# Helix 1 on a Bacterial Lectin Domain: A Study in Side-Chain Fit

## The target and its site

The target is a bulb-type lectin domain-containing protein from Streptomyces, and the sequence used here may be one domain of it. Domains of this family are best known for binding mannose.

Target sequence: MTIVKKTLRRTAGAVAAGLLALAGTLAGSGTAQAAYDGGTHTLWGDEPLYPGWHVSTDYARLIMQGDGNLVFYRTMNAGDWSRATPMWASNTVGCGAKAVMKNDGRLVVYAADGVRECSSRGWYKGGSAYACLQVTNEQGLSIWYTNRQCGTFSGMTARSFTQTSRDIIQSDLY

The binder is a small helical protein of 76 residues.

Starting binder sequence: MSVEEKKFKILSKLIDQTFIVAHIVKQAGSLKKYKKPLKRLKELYKQAKENNDLEEVKKLAEEHSKIVEKILKELQ

Predicted complex (target, then binder):
Amino acid sequence: MTIVKKTLRRTAGAVAAGLLALAGTLAGSGTAQAAYDGGTHTLWGDEPLYPGWHVSTDYARLIMQGDGNLVFYRTMNAGDWSRATPMWASNTVGCGAKAVMKNDGRLVVYAADGVRECSSRGWYKGGSAYACLQVTNEQGLSIWYTNRQCGTFSGMTARSFTQTSRDIIQSDLY
Amino acid sequence: MSVEEKKFKILSKLIDQTFIVAHIVKQAGSLKKYKKPLKRLKELYKQAKENNDLEEVKKLAEEHSKIVEKILKELQ
Repeated sequence: MTIVKKTLRRTAGAVAAGLLALAGTLAGSGTAQAAYDGGTHTLWGDEPLYPGWHVSTDYARLIMQGDGNLVFYRTMNAGDWSRATPMWASNTVGCGAKAVMKNDGRLVVYAADGVRECSSRGWYKGGSAYACLQVTNEQGLSIWYTNRQCGTFSGMTARSFTQTSRDIIQSDLY
Repeated sequence: MSVEEKKFKILSKLIDQTFIVAHIVKQAGSLKKYKKPLKRLKELYKQAKENNDLEEVKKLAEEHSKIVEKILKELQ
């Protein structure tokens, strides 16, 4: 108990320190993008997520931070991002300047020149023409592959959801 | 607020806390130790999602909360 408690607190402390920097970043962002649309919380393929911009539900948030890191958070209490847990990060502090869910199936954090890739992570998309990134409470962070536009398409099928979209964090619920 | 909205808020909290607890357990290197209670949290969420009786959903949510609290207390 004591050893596990100390280890967990040290790990949580390091994560919390990163979260505190994020909280300061969020306070200064002044985002123009509607961060919560009440339905699907989607970043469209090839559309950018600039520093301070985010896609969020009451409990889950993907944010392109001013420090250059792209981070997916969950919070124990709806709307309370001051105590959020980082679930996944691109680890691009000091490098990243925007994030793009590319239609070629890669989630990329670009440097300020818009060309150099600070990080890149891809999943199999098959023959689909488009990719979308969604944040929902149930799936967390997921990627959809579709031959139709994201977000406004009521007929977007669950096949993309169940076969090619993985919650980066959900795969660890064993 | 409607029954459906109340159920949705409960479900949102359950799945969110399931993910957070699983993440904390993984970061502590304790996934093997907590395999059964983590599986139970997932099962409780699924049962609550499939149940149309709000009072039964609340009972499932209470059990879920007790497991979450126990895990987090043991790891504190």

All the structures below are computed, and every effect on binding comes from a structure prediction model, not from a laboratory measurement.

The target's site joins strand residues, among them R74, T75, T85, P86 and M87, to loops that carry Y59, M76, N77, N137, E138, D172, L173 and Y174. Its character is mixed. Y59, M76, M87 and L173 offer greasy or aromatic surface, D58, E138 and D172 are acidic, and R74 is basic.

The starting binder meets this site mainly with helix 1. Its K13 and D16 lie against target Y59, and D16 also forms a salt bridge with R74. Its S12 hydrogen-bonds to N137, I15 rests on N137 and E138, Q17 touches M76, and F19 covers R74 and L173. Further along, I20 lies over R74, T75 and M76, H23 reaches the backbone of P86, and K26 pairs with D172. From helix 2, Y45 and K49 both engage E138.

## The middle of helix 1

The first round makes two replacements in the binder's helix 1, Q17->N and F19->H. Bearing both substitutions, the binder is predicted to bind the target far less strongly, and the starting design remains the running best. Q17 had touched target M76, and F19 had covered R74 and L173. With N17 and H19 the model finds no reliable placement, so there are no new contacts to compare, and this round alone cannot say which replacement matters.

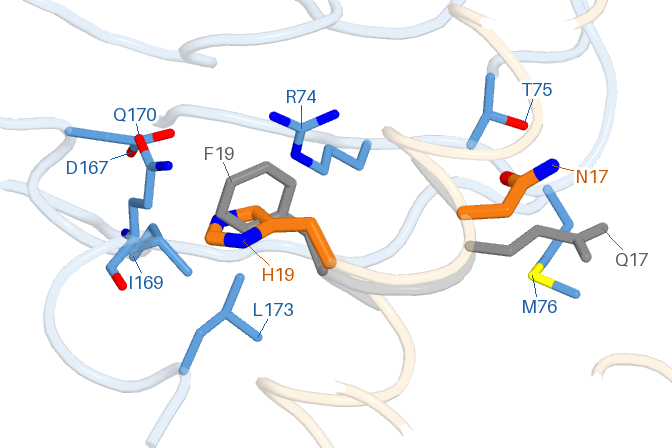
Close-up of F19->H and Q17->N laid onto the earlier design's pose, with the old side chains gray, the new ones orange and the target's residues blue, including R74, M76 and L173. The close-ups each come from a single predicted structure, whose polar contacts are dashed; a bond that most other predictions lack is treated as absent in the text.

The next round pairs I15->K with F19->Q, again in helix 1. What the pair does, basically, is reduce predicted binding by a large margin, and the starting design stays in place. I15 had rested on target N137 and E138, and F19 on R74 and L173. Both replacements exchange a greasy side chain for a polar one, which probably costs nonpolar contact. The model offers no dependable pose, and the blame cannot be divided between them.

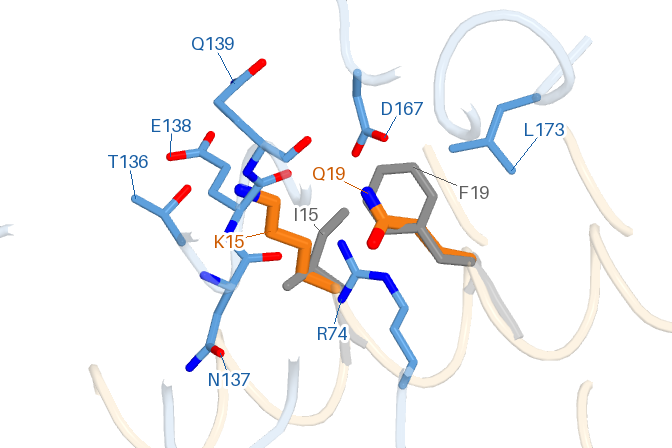
Close-up of F19->Q and I15->K laid onto the earlier design's pose, with target residues R74, N137, E138 and L173 among those drawn.

Q17->N now stands alone. As a result of this replacement, predicted affinity decreases sharply, and the running best is unchanged. Asparagine carries the same amide group as glutamine on a shorter side chain, so reach toward target M76 may be what is missing. Again the model gives no trustworthy placement. This single replacement is enough to undo the starting design, whatever F19->H contributes beside it.

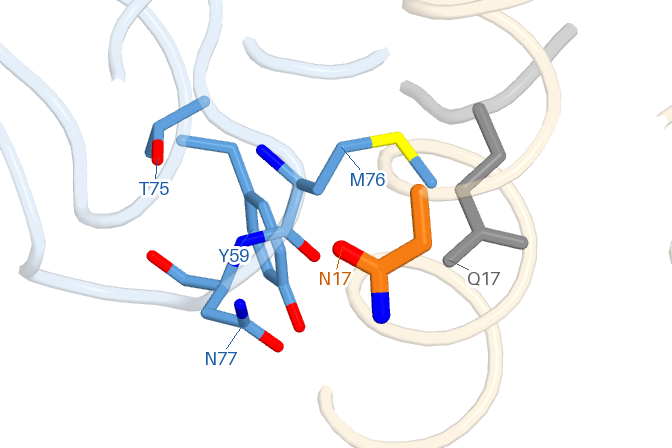
Close-up of Q17->N laid onto the earlier design's pose, with target residues Y59, T75, M76 and N77 drawn.

## The first turns of helix 1

K9->E reverses a charge near the beginning of the binder's helix 1. The K9->E variant loses a great deal of affinity by prediction, and the starting design is kept. K9 had no lasting contact with the target, and E9 comes with no reliable pose. The contacts therefore do not explain the size of the loss.

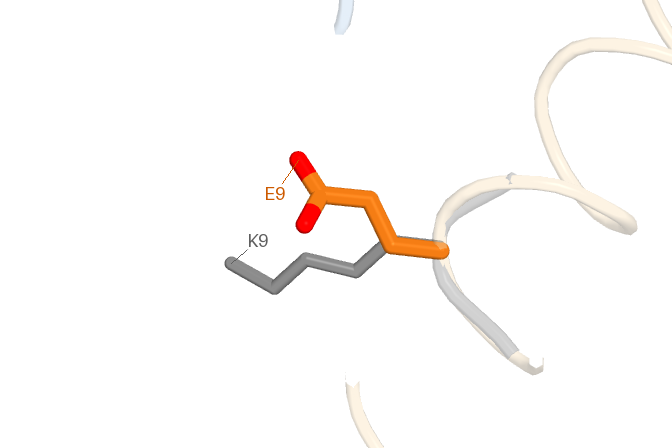
Close-up of K9->E laid onto the earlier design's pose, where no target residue is close enough to be drawn.

The following round returns to the middle of the helix with Q17->F. Bearing this substitution, the binder is predicted to bind the target far less strongly, and the running best does not move. Phenylalanine might seem a natural partner for target M76, but it gives up glutamine's polar amide and is bulkier. Either change could be at fault, and with no confident placement the model does not decide between them.

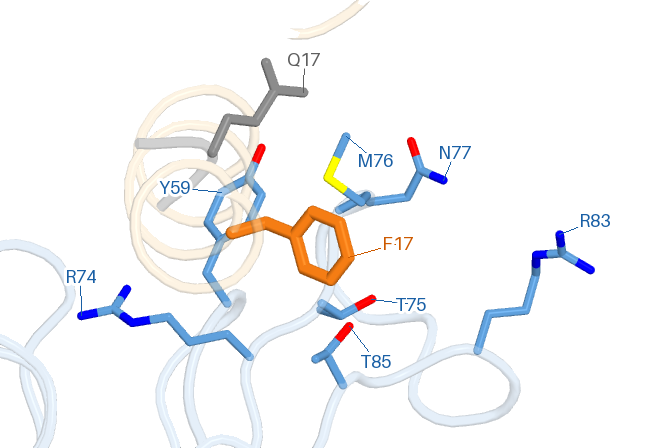
Close-up of Q17->F laid onto the earlier design's pose, with target residues Y59, R74, T75, M76, N77, R83 and T85 drawn.

Next, K9->E comes back together with D16->S, one helix turn or so further along the same face. What this pair does, basically, is boost predicted binding, and both replacements are carried forward in a new running best. E9 now hydrogen-bonds to target Y59 and lies against it, although it also sits near D58, another acid. D16 had paired with R74; S16 gives up that salt bridge, keeps its contact with Y59 and hydrogen-bonds to the backbone of T75. Elsewhere, K13 gains a hydrogen bond to N77 and I20 reaches T85. Since K9->E fails alone, its value appears to depend on D16->S, which is never tried by itself.

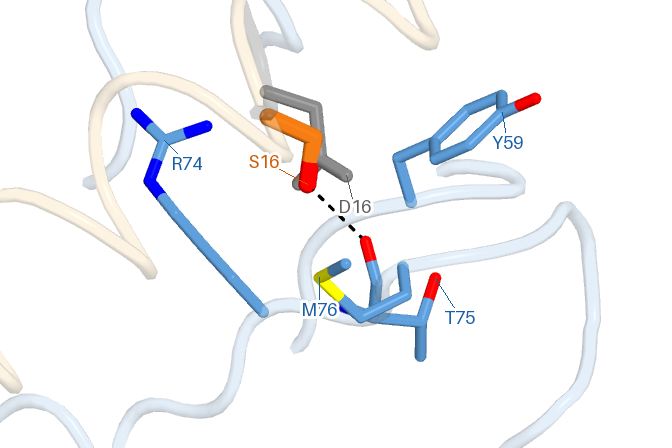
Close-up of D16->S, with target residues Y59, R74, T75 and M76 drawn.

## Around M76 and Y59

L72->F enlarges a greasy side chain in the binder's helix 3. As a result, predicted affinity holds about level, and the replacement is not carried forward. L72 only grazes target M76, whereas F72 makes fuller contact with it. At the same time, Y45 in helix 2 loses its hydrogen bond to E138. The gain and the loss may roughly cancel.

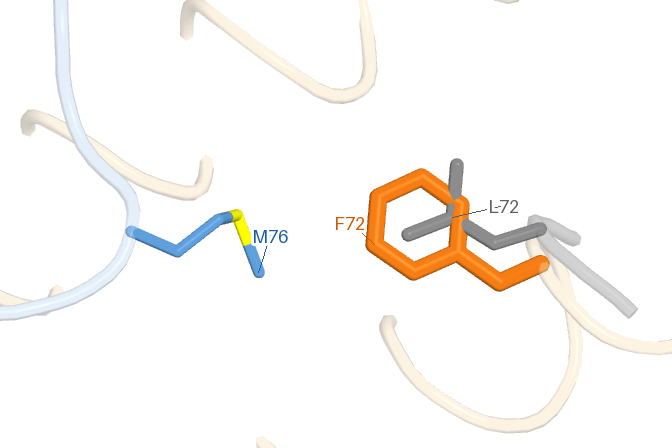
Close-up of L72->F, with target residue M76 drawn.

The next round combines K13->Y in helix 1 with V68->T in helix 3. The doubly replaced variant loses much of its predicted affinity, so K13 and V68 stay. K13 had lain against target Y59 and hydrogen-bonded to N77. Y13 touches Y59, M76 and M1 but loses the bond to N77, while T68 gives up a slight contact with M76. The whole pose shifts, and Q17 and Y45 lose hydrogen bonds to the backbone of M76 and to E138. The larger Y13 may force that shift, though the pairing leaves this unproven.

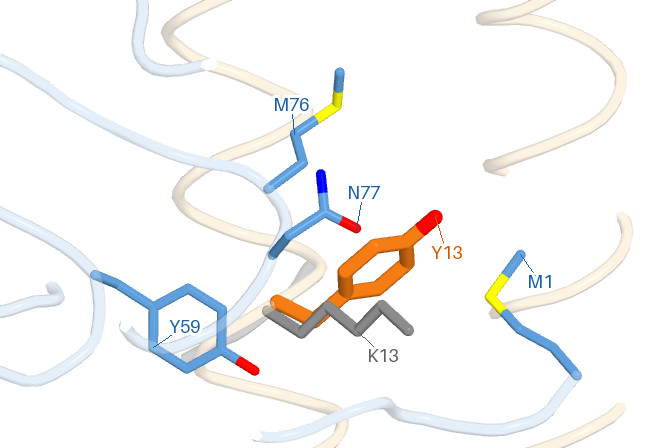
Close-up of K13->Y, with target residues M1, Y59, M76 and N77 drawn.

## Facing R74 and the D172 loop

F19->H is now tried alone on the running best. Bearing this substitution, the binder is predicted to bind the target more strongly, and H19 is carried forward. F19 had lain against target R74 and Y174. H19 still covers R74, moves from Y174 to L173, and adds hydrogen bonds to R74 and to the backbone of E138 and D172. Around it, F8 reaches G38, T18 meets L173 and H23 bonds to D172, while S12 loses its packing against N137. A ring that is both aromatic and polar plausibly suits this mixed patch better than a purely greasy one.

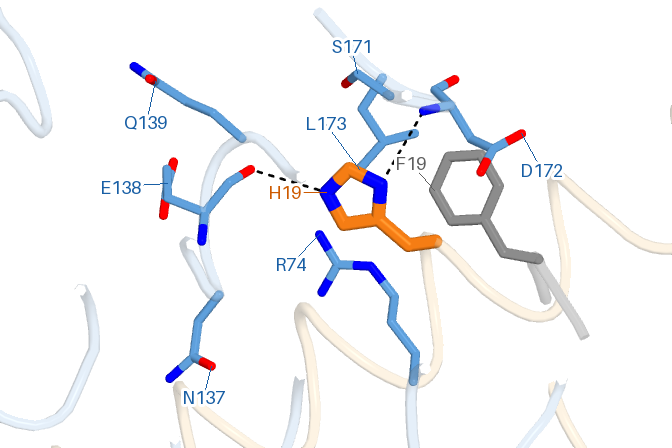
Close-up of F19->H, with target residues R74, N137, E138, Q139, S171, D172 and L173 drawn.

K13->M and K26->E then remove two positive charges from helix 1. What they do together, basically, is reduce predicted binding by a large margin, and the running best keeps both lysines. M13 still touches target Y59 but loses the hydrogen bond to N77. K26 had formed a salt bridge with D172, and E26, now an acid facing an acid, makes no steady contact. H19 also loses its bond to R74, and F8 and T18 lose their contacts, though S12 regains N137. The charge reversal at 26 is a likely contributor, but the round does not isolate it.

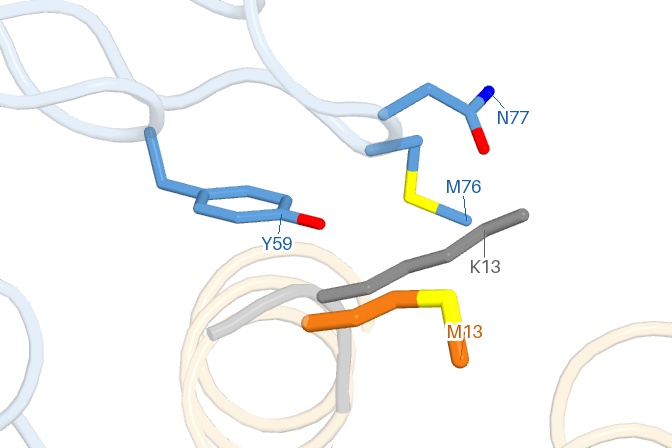
Close-up of K13->M, with target residues Y59, M76 and N77 drawn.

## The Y59 and T75 side

E9->M tests one of the residues carried forward earlier. As a result of this replacement, predicted affinity decreases, plainly but less drastically than in many other rounds, and E9 is retained. E9 hydrogen-bonds to target Y59 and rests against it; M9 hardly meets it. Methionine also removes the like charge near D58, yet that relief does not make up for the loss. The missing polar contact with Y59 is the likely reason.

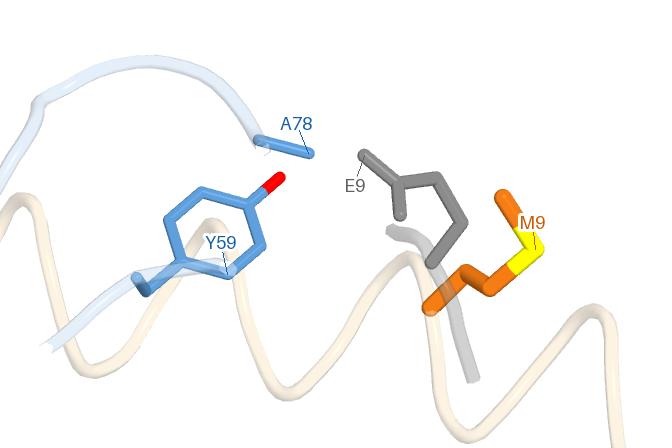
Close-up of E9->M, with target residues Y59 and A78 drawn.

S16->F puts a large aromatic ring where a small hydroxyl had been. The variant loses a great deal of affinity in the model, and S16 stays. S16 touches target Y59 and hydrogen-bonds to the backbone of T75. Phenylalanine's side chain cannot make that bond and needs far more room, so size, polarity or both may be responsible. No reliable pose emerges to separate them.

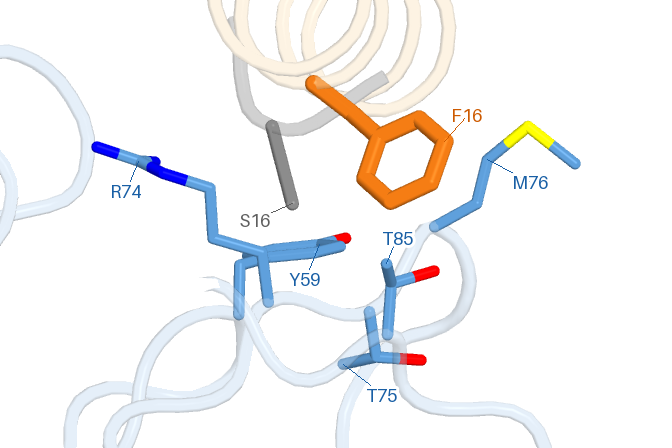
Close-up of S16->F laid against target residues Y59, R74, T75, M76 and T85.

## M76 and the N137–E138 loop

Q17->Y offers a side chain that is both aromatic and polar. Bearing this substitution, the binder is predicted to bind the target far less strongly, and Q17 remains. Y17 keeps both the contact with target M76 and the hydrogen bond to its backbone, so the local contacts look preserved. The pose shifts, however, and F8, K13 and T18 lose their contacts with G38, N77 and L173. The extra bulk probably disturbs the neighbors.

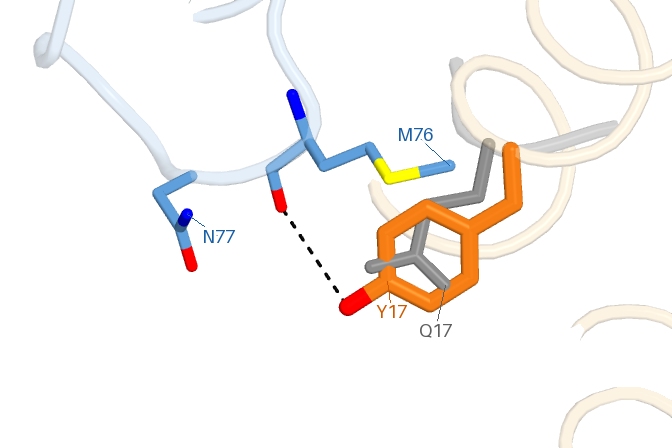
Close-up of Q17->Y, with target residues M76 and N77 drawn.

The next round pairs I15->K with H23->F. What the pair does, basically, is reduce predicted binding by a large margin, and neither replacement is kept. K15 gains a salt bridge with target E138 but no longer rests on N137. F23 lies against T85 and M87, while H23 had touched M87 and D172 and hydrogen-bonded to D172. F8, H19 and Y45 also lose contacts, although K42 reaches Y174. The lost polar link to D172 may matter, but the effects of the two replacements cannot be separated.

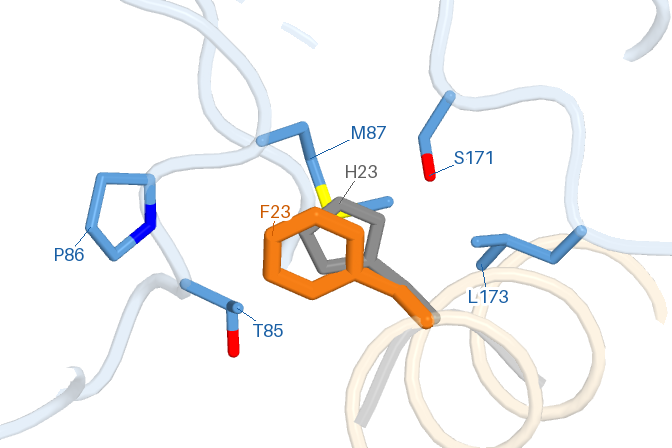
Close-up of H23->F with the old binder laid onto the new pose, and target residues T85, P86, M87, S171 and L173 drawn.

I15->F keeps position 15 greasy but makes it larger. As a result, predicted affinity decreases sharply, and I15 stays. F15 still rests on target N137 and E138, and K42 gains contact with Y174. Yet H19 loses its hydrogen bonds to R74 and to the backbone of E138, and F8 leaves G38. The larger ring probably upsets the surroundings that H19 relies on.

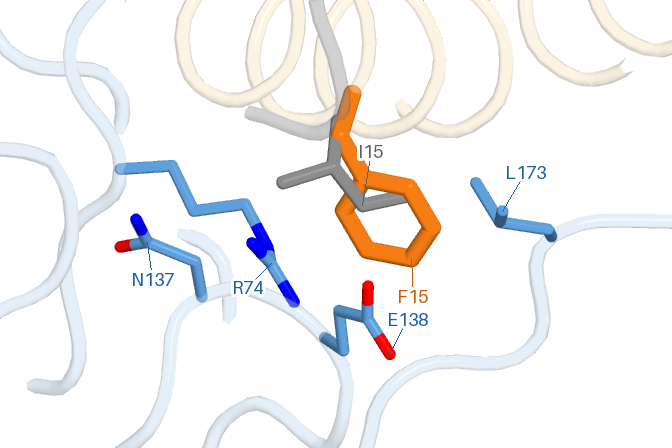
Close-up of I15->F, with target residues R74, N137, E138 and L173 drawn.

## The outer contacts

E9->F is paired with K42->E in helix 2. The variant loses much of its predicted affinity, and the running best keeps E9 and K42. F9 only brushes target Y59, where E9 had a hydrogen bond and fuller contact. K42 had touched L173, and E42 has no steady partner. K13, Q17 and H19 also lose hydrogen bonds. As with E9->M, losing the polar contact with Y59 probably hurts, but the share due to K42->E is unknown.

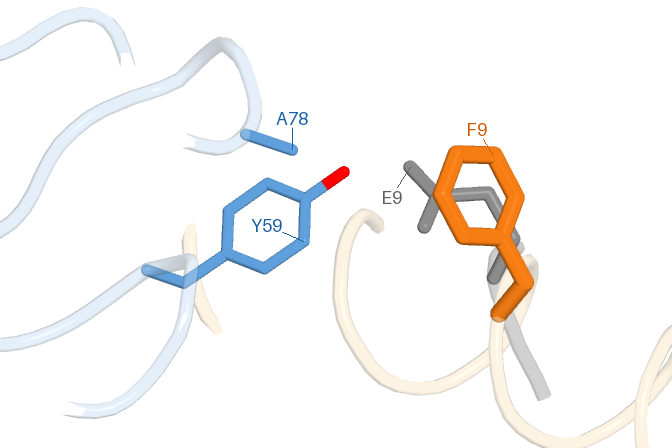
Close-up of E9->F, with target residues Y59 and A78 drawn.

The last round replaces L72 in helix 3 with asparagine. Bearing L72->N, the binder is predicted to bind the target far less strongly, and L72 is kept. Leucine makes only slight contact with target M76, so the contacts do not account for so large a drop. A polar amide beside a greasy methionine is a poor match, which may be part of the answer, but no reliable pose is available to test the idea.

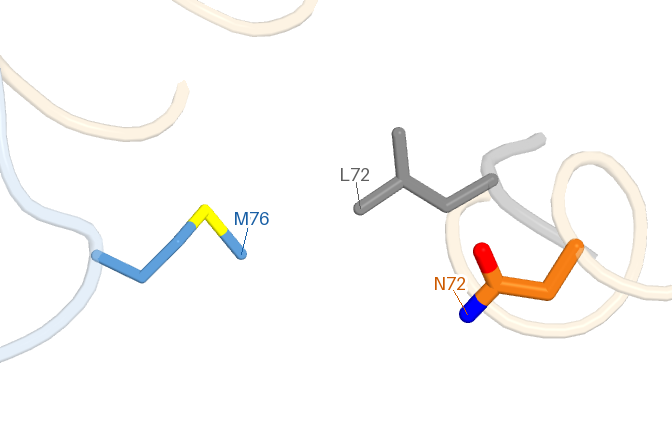
Close-up of L72->N laid onto the earlier design's pose, with target residue M76 drawn.

The overall best is therefore the starting design with K9->E, D16->S and F19->H, and it is predicted to bind far better than the start.

Final binder sequence: MSVEEKKFEILSKLISQTHIVAHIVKQAGSLKKYKKPLKRLKELYKQAKENNDLEEVKKLAEEHSKIVEKILKELQ

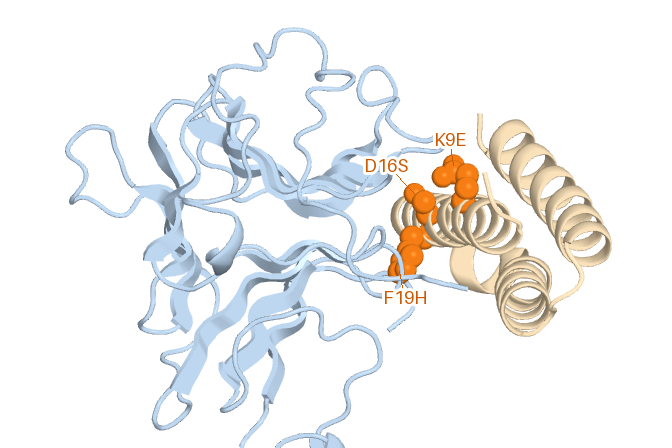
The whole final complex, with the target pale blue, the binder pale orange and the side chains that differ from the start shown as orange spheres.

## What this target wants from a binder

The predictions favor a helix 1 that carries most of the interface with side chains of modest size, many of them polar. Near target Y59, position 9 favors glutamate, provided S16 is present: both greasy replacements there lose, one of them in a pair. Position 16 favors a small hydroxyl that can reach the backbone of T75, and a large ring is to be avoided.

Position 17 is the strictest. Glutamine holds M76, and shorter, greasy and aromatic replacements all fail in the model, even when the local contacts survive. Position 15 favors isoleucine against N137 and E138; phenylalanine fails alone, and lysine fails only in company, so its own effect is open. Position 19 favors histidine, which serves R74, L173 and the nearby loop backbone at once, though that benefit is shown only once E9 and S16 are in place.

Lysines suit positions 13 and 26, facing N77 and the acidic D172, and histidine suits position 23, but the evidence against their replacements comes from paired changes. The same caution applies to K42 beside L173. At position 72 a greasy side chain is favored: phenylalanine does about as well as leucine, and asparagine does much worse. Y45 and K49, which engage E138, are never varied, so their importance is only inferred from their contacts.

The broader lesson is to avoid judging a replacement by its nearest contact. On this site, the predictions penalize added bulk in the middle of helix 1 even where the new side chain still touches its partner, because neighboring contacts are lost.